The target is a bacterial sulfurtransferase, possibly a single domain of a larger protein, and the binder is a nanobody. All structures and binding effects described here come from computation, and none has been measured.

Target sequence: MSDTMTPEELEQKLKGGNPPQVLDVRRKTDRESDPAMIPGAEWKDPEQVGEWGAALGSREVVVYCARGGSVSRSVQENLRQKNIDAKFIEGGLEAWKRSGRSVEKP

Starting nanobody: QVQLVESGGGLVQAGGSLRLSCAASGFTGKIYSIRWYRQAPGKEREWVAAISLEDGRTYYADSVKGRFTISRDNAKNTVYLQMNSLKPEDTAVYYCNVPYEDERGNLYFYWGQGTQVTVSA

Structure prediction before any mutation:
């Protein structure tokens, strides 16, 4: 399924002139234990995707959670029902950091 | 030293205009784009506009299209955000942002200190 994006692919888009909207959809507890974020990301509560998902504009959307697992897939499925073709980061924040890429601290 | 300095903020009445500037200096690596974000009290930071330094294309958030214009001065390392038809909901701190790749290939997002824009009813 081509619904994922690698850390390398995201980095190339983040350098471009029209970067995707990157959404950190980690549960609050995961975020509290590791507050670092992918550069330019905004946190969105995955339990409230019904509300904030409806307000997303026309920009390309990429989401990530801690490990690229069930939370990311659940958020993607919810957004797809709203006709938003979101991708999620394969391996999540963990893969981003393991690849040696920089993070932002709040 | 890498620096991003925003200026041009202030207090303006609804319907008015402001022009923000972002002066970028000290970048030894490649800069692909310069962007504006804003953050209102109690809200998440949101993207507003961007200009590609590779081809000059401009991009805008839906909430500001038709009212805001981003431009650059090629003779100066300065990017401008012209804000027209301002509304109270445009009240925020506005930040300039640059994705910067250092000589080792590490990507960083550099942020300025921000400039306050207040739009009164």
């Amino acid at each position: 399924m081509s619904d994922t994006m690698t850390p390398e692919e995201l980095e190339q888009k983040l350098k471009g002139g029209n970067p995707p909207q990157v959404l950190d959809v980690r549960r609050k507890t995961d975020r509290e234990s590791d507050p670092a974020m992918i550069p330019g990301a905004e946190w969105k509560d995955p339990e409230q995707v019904g509300e904030w998902g409806a307000a997303l504009g026309s920009r390309e959307v990429v989401v990530y959670c801690a490990r690229g697992g069930s939370v990311s897939r659940s958020v993607q499925e919810n957004l797809r029902q709203k006709n938003i073709d979101a991708k999620f980061i394969e391996g999540g924040l963990e893969a981003w950091k393991r690849s040696g890429r920089s993070v932002e601290k709040p | 030293q890498v620096q991003l300095v925003e200026s041009g903020g202030g207090l303006v009445q609804a319907g008015g205009s402001l022009r923000l500037s972002c002066a970028a200096s000290g970048f030894t690596g490649k800069i692909y784009s310069i962007r504006w974000y804003r953050q209102a009290p109690g809200k998440e930071r949101e993207w507003v506009a961007a200009i590609s330094l590779e081809d000059g294309r401009t991009y805008y958030a839906d909430s500001v299209k038709g009212r805001f214009t981003i431009s650059r001065d090629n003779a100066k390392n300065t990017v401008y955000l012209q804000m027209n038809s301002l509304k109270p909901e445009d009240t925020a701190v506005y930040y300039c942002n640059v994705p910067y790749e250092d000589e080792r290939g590490n990507l960083y997002f550099y942020w300025g200190q921000g400039t306050q824009v207040t739009v009164s009813a």

The site centres on the end of a target helix (E11, L14, K15) and the loop that follows it (G16 to P19), with P39, G40, R59, S102 and E104 around the edges. Residues are numbered sequentially along each chain, without an antibody numbering scheme.

In the starting model, the binder's CDR1 residues S33 and R35 hydrogen-bond to the target backbone where helix meets loop, Y59 of CDR2 rests on that loop, and CDR3 lies against the helix. Each round is compared with the template, the best design up to that point.

## Round 1: position 52

S52->R in CDR2 is predicted to be harmful. The serine only grazes the target's G17, and with arginine no reliable pose emerges. A long, charged side chain may be hard to fit so close to the target's backbone.

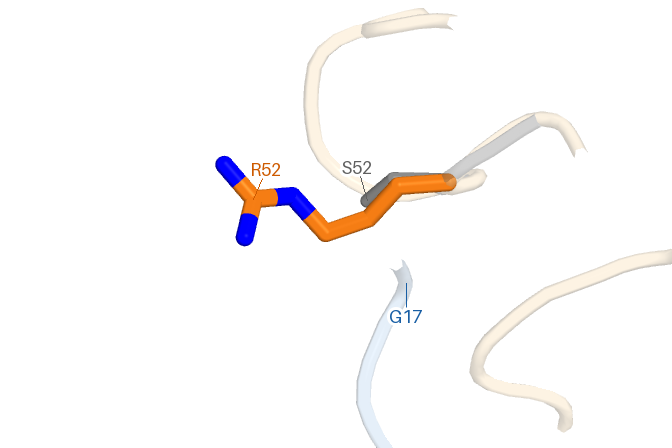
S52->R beside target G17, with the variant laid onto the earlier pose and, as in all close-ups, the old side chain gray, the new one orange and target residues blue. Here and below, any dashes link polar atoms that lie close in one sampled model; only those that persist from model to model count as bonds in the text.

## Round 2: position 52

With S52->T, computed binding is about level. Threonine brushes the target's G16 as well as G17. Elsewhere, binder A50 settles against G17, Y108 leaves target S102, and E101 comes near the like-charged target E11. A small polar residue seems to fit without adding much, and serine stays.

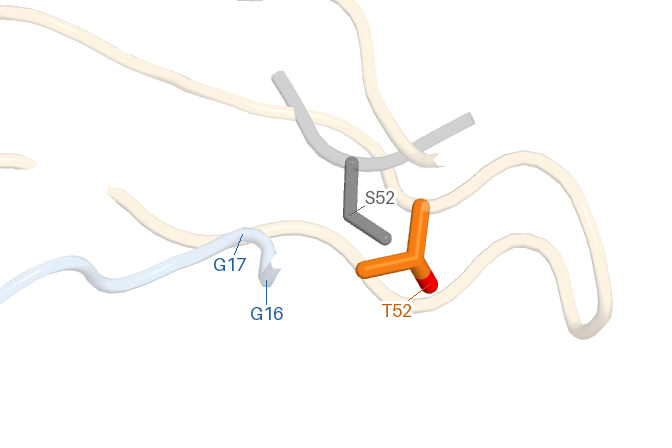
S52->T with target G16 and G17.

## Round 3: positions 99 and 105

P99->E/G105->D, both in CDR3, sends computed binding sharply down. In the template, P99 lightly touches the target's L14 and K15, and G105 its E11. The variant has no dependable pose. Aspartate might repel E11 and glutamate might crowd the helix end, but their effects cannot be separated.

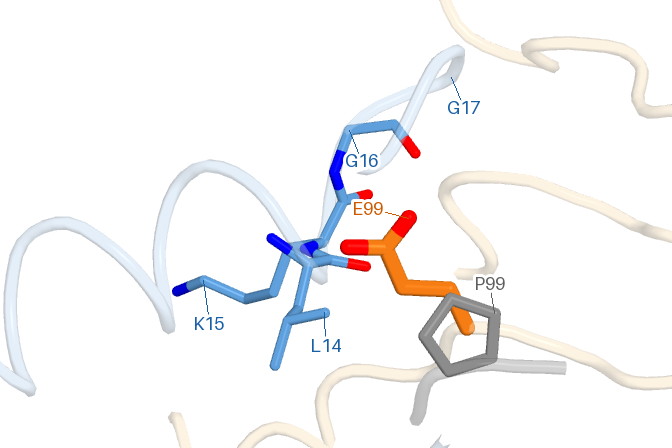
P99->E, laid onto the earlier pose, with target L14, K15, G16 and G17.

## Round 4: position 107

L107->H is predicted to be very harmful. This CDR3 leucine packs against the target's E11, L14 and K15, while its backbone hydrogen-bonds to S102. The histidine variant cannot be placed with confidence. A polar ring is probably a poor match for the nonpolar surface formed by L14 and the stems of its charged neighbours.

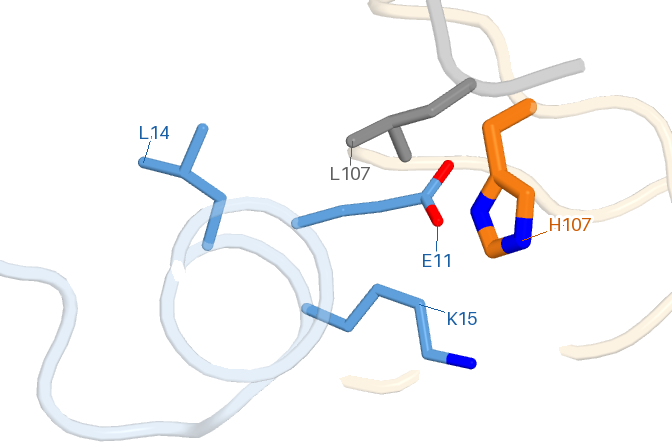
L107->H with target E11, L14 and K15.

## Round 5: position 33

The CDR1 substitution S33->T is predicted to be harmless, though no gain. Serine hydrogen-bonds to the backbone of target G16, whereas threonine simply packs against that residue. The added packing may offset the lost bond. The template keeps serine.

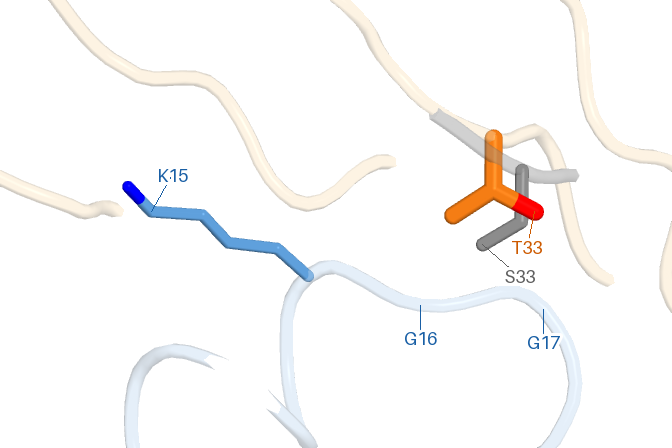
S33->T with target K15, G16 and G17.

## Round 6: position 107

Computed binding goes down with L107->N. Leucine's contacts with target E11, L14 and K15 give way to an uncertain pose. Asparagine has a similar branched outline but is polar, which suggests that shape alone is not enough here.

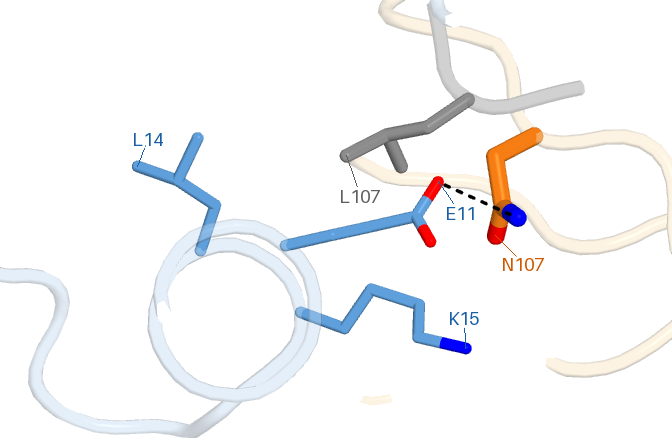
L107->N with target E11, L14 and K15.

## Round 7: position 101

E101->A in CDR3 lowers computed binding. The glutamate forms a salt bridge with the target's K15, which alanine cannot do, and the variant finds no convincing pose. The charge pair probably helps to position the loop in this template.

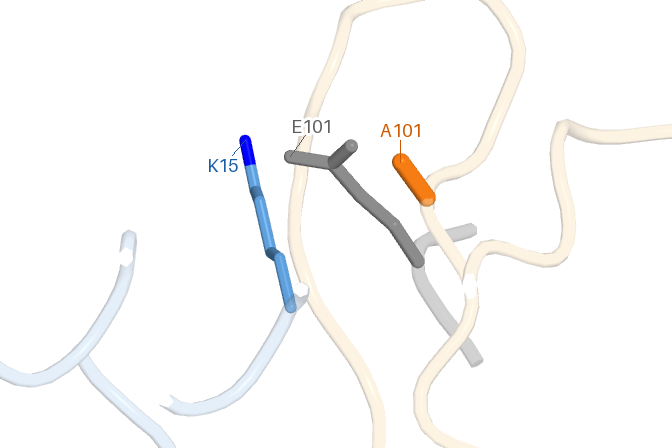
E101->A with target K15.

## Round 8: position 107

L107->Y is predicted to be harmful. Where leucine lies against the target's E11, L14 and K15, tyrosine yields no trustworthy arrangement. It has ample nonpolar surface, so its large, flat ring may simply fit the helix less well.

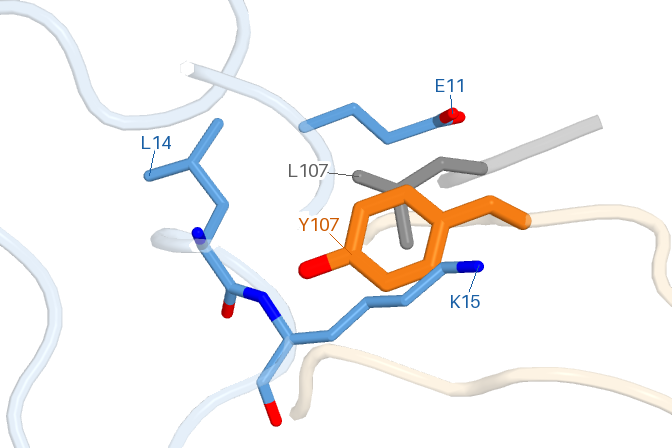
L107->Y with target E11, L14 and K15.

## Round 9: position 109

With F109->L in CDR3, computed binding goes up, and the variant becomes the template. Phenylalanine packs against the target's L14, P39 and G40, while leucine keeps only P39. Binder A50 gains contact with target G17, and L107 loses its backbone hydrogen bond to S102. These contacts do not explain the gain, although a smaller hydrophobic residue may let the nanobody seat more comfortably.

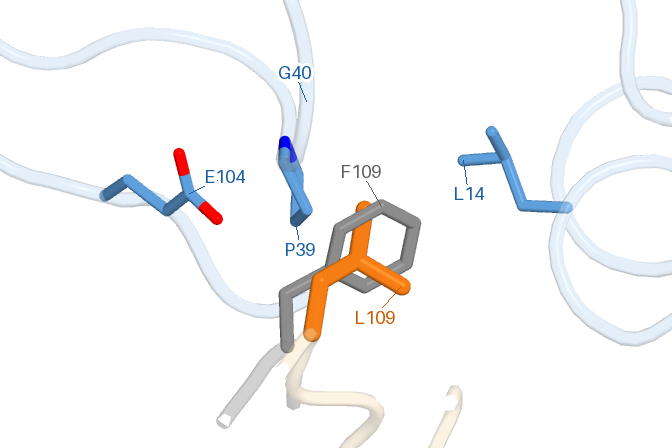
F109->L with target L14, P39, G40 and E104.

## Round 10: position 99

P99->N brings a large drop in computed binding. In the current template the proline packs against target K15, and with asparagine the pose becomes unreliable. A polar amide may be awkward to accommodate so close to the helix end.

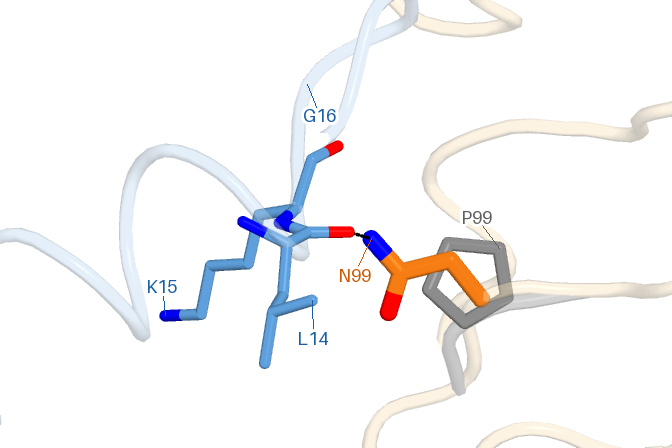
P99->N with target L14, K15 and G16.

## Round 11: position 99

The substitution P99->I is predicted to be very harmful. Proline's contact with target K15 is again replaced by an unresolved pose. Since isoleucine is nonpolar, polarity cannot be the whole problem at this position, and limited room is a plausible common cause.

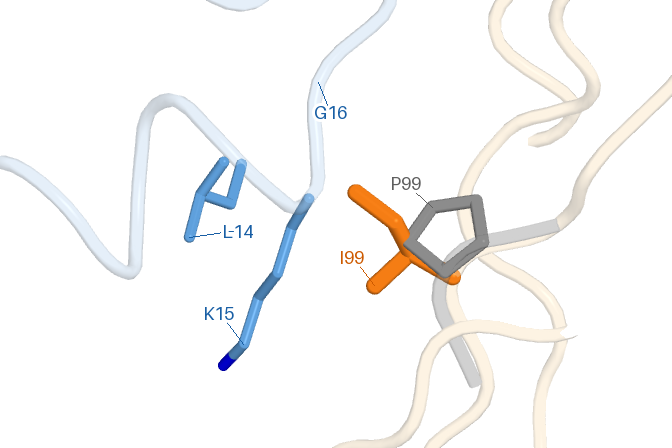
P99->I, laid onto the earlier pose, with target L14, K15 and G16.

## Round 12: position 107

L107->N, now on the template carrying L109, sends computed binding far down. Leucine here packs against the target's L14 and K15, and asparagine once more gives no credible pose. Seeing a loss on both templates strengthens the inference that this spot needs a hydrophobic side chain.

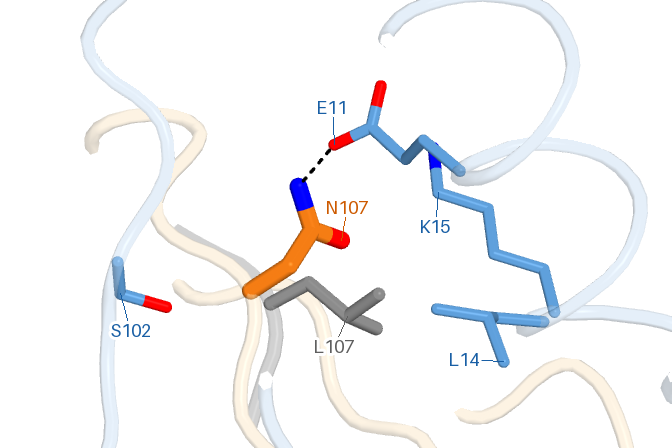
L107->N with target E11, L14, K15 and S102.

## Round 13: positions 99 and 109

P99->A/L109->F is predicted to be strongly harmful. Alanine only skims the target's L14 and K15, where proline packed against K15, and the restored phenylalanine regains L14 and G40 alongside P39. Farther away, binder E44 loses a salt bridge to target K44, and binder D62 a hydrogen bond to S58. Undoing round 9 probably contributes, but the loss cannot be assigned to either substitution alone.

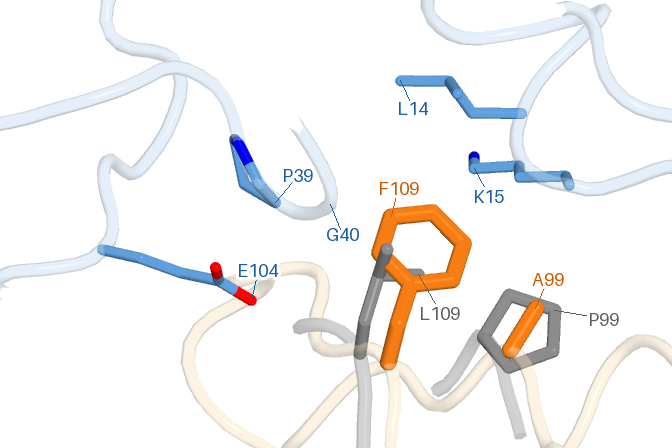
P99->A/L109->F with target L14, K15, P39, G40 and E104.

## Round 14: position 106

N106->K in CDR3 is predicted to be helpful and is carried forward. Asparagine hardly reaches the target's G100 and S102, whereas lysine hydrogen-bonds to the backbone of G100. Neighbouring L107 also recovers its backbone bond to S102. The longer side chain appears to bring a donor within reach, securing this edge of the loop.

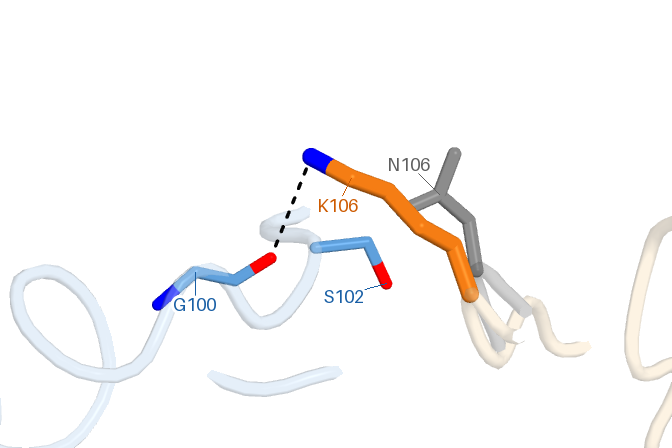
N106->K with target G100 and S102.

## Round 15: positions 52 and 99

S52->N/P99->A leaves computed binding essentially unchanged. Asparagine makes glancing contact with target G16 and G17, where serine has no consistent partner in this template. Alanine packs against K15 as proline does, and binder D62 loses its bond to target S58. Both replacements seem tolerable, at least together, but neither is adopted in this round.

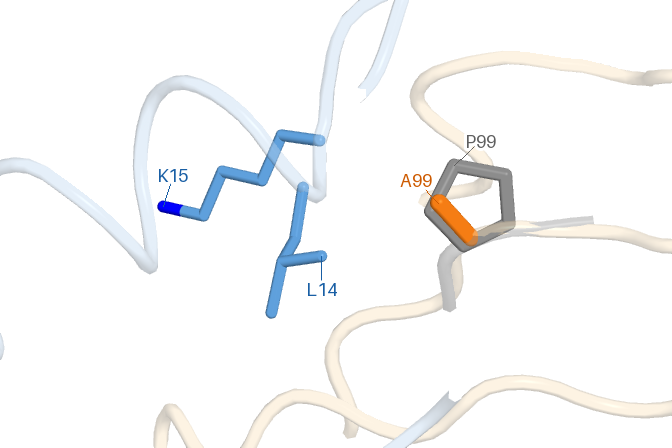
P99->A with target L14 and K15.

## Round 16: position 107

Computed binding falls with L107->W. Tryptophan retains the packing against target E11, L14 and K15 and adds a hydrogen bond to E11, but the backbone bond to S102 disappears. Binder S33 also loses a bond to the K15 backbone, K106 its bond to G100, and A50 its contact with G17, while D62 gains a bond to the S58 backbone. The bulky ring seems to win a local interaction by displacing the rest of the interface.

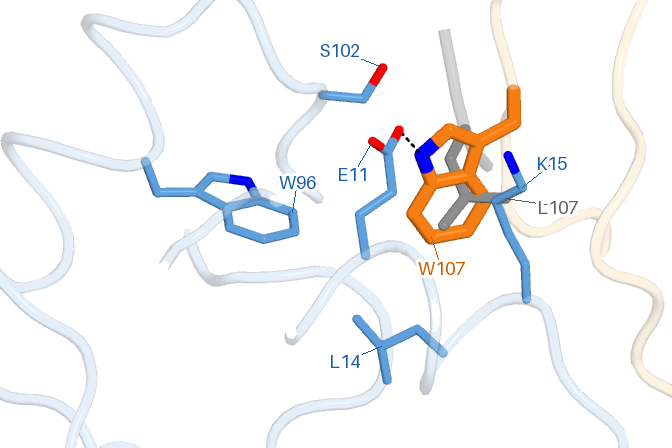
L107->W with target E11, L14, K15, W96 and S102.

## Round 17: position 108

Y108->F in CDR3 is predicted to be harmless, with no real change either way. Both rings rest against the target's S102, so the tyrosine hydroxyl appears to contribute little. The template remains as it is.

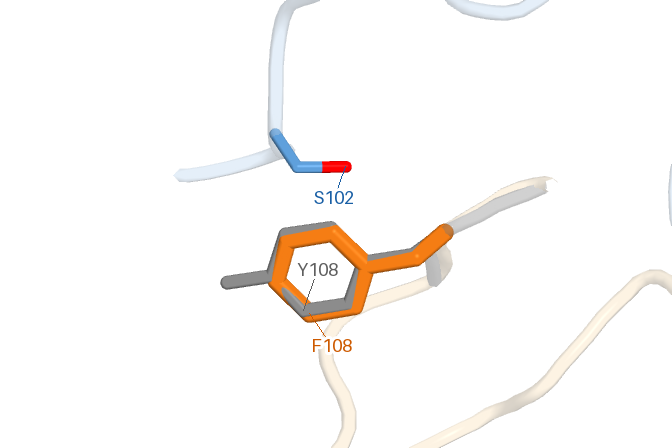
Y108->F with target S102.

## Round 18: positions 99 and 108

P99->A/Y108->R raises computed binding, and both substitutions enter the template. Alanine preserves the packing against target K15, while arginine trades tyrosine's packing on S102 for light contact with S102 and V103. Binder R35 loses contact with target P19, D62 its bond to S58, and E101 its salt bridge to K15. The contacts offer no clear reason for the gain, and neither substitution is tested alone.

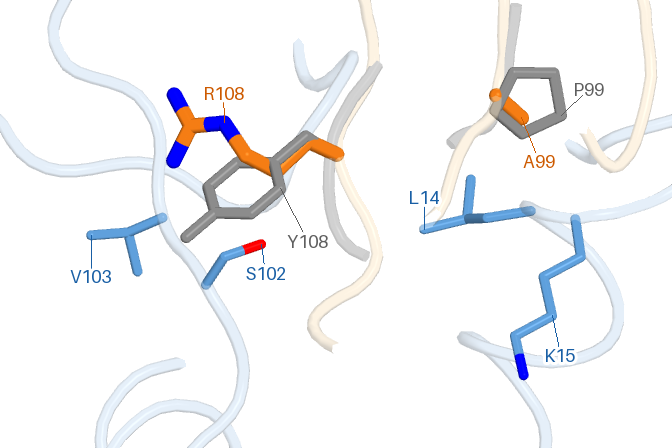
P99->A/Y108->R with target L14, K15, S102 and V103.

## Round 19: positions 32 and 59

Y32->A/Y59->F, in CDR1 and CDR2, is predicted to be harmful. Alanine still touches target K15, and phenylalanine still lies on G17 and N18. Binder E101 even regains its salt bridge with K15 and packs against it. The smaller surface at 32 or the missing hydroxyl at 59 could be responsible, but the contacts do not settle it, and both tyrosines stay.

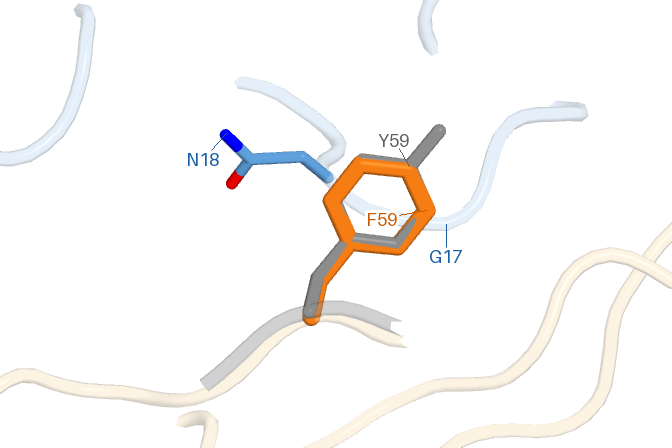
Y59->F with target G17 and N18.

## The resulting design

The best design overall is that of round 18, carrying P99->A/N106->K/Y108->R/F109->L, all in CDR3. Its predicted binding is far better than that of the starting nanobody, and its interface is modelled with confidence.

Final sequence: QVQLVESGGGLVQAGGSLRLSCAASGFTGKIYSIRWYRQAPGKEREWVAAISLEDGRTYYADSVKGRFTISRDNAKNTVYLQMNSLKPEDTAVYYCNVAYEDERGKLRLYWGQGTQVTVSA

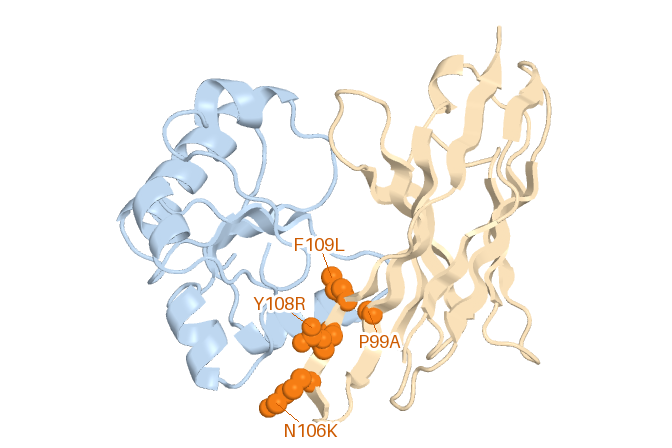
The whole final complex, with the target pale blue, the binder pale orange and side chains that differ from the start as orange spheres.

## What this target wants

The predictions favor a compact hydrophobic residue against the target's E11, L14 and K15. Leucine at binder position 107 outperforms every polar or aromatic replacement tried. They also favor leucine over phenylalanine at 109, beside target P39, and lysine at 106, where it reaches the G100 backbone. Position 99, against K15, appears to need something small, either proline or alanine. Arginine at 108 is supported only together with A99.

Much of the remaining modelled interface engages the target's backbone. Binder S33 and R35 hydrogen-bond along L14 to G16, framework W47 bonds to G17 and packs against N18 and R59, and A50 and Y59 cover the same loop. Y32 rests on K15, and binder E44 pairs with target K44 despite the nearby E42. Several of these positions are never varied, so their importance is inferred from the model alone.

The predictions argue against asparagine or isoleucine at 99, the acidic pair E99 and D105, arginine in place of a small polar residue at 52, and changing Y32 and Y59 together to alanine and phenylalanine. They also favor glutamate over alanine at 101 in the starting design, although its salt bridge is absent from the final model. Throughout, modest side chains that let CDR3 lie close to the helix tend to fare better in the predictions than bulky ones that add local contacts.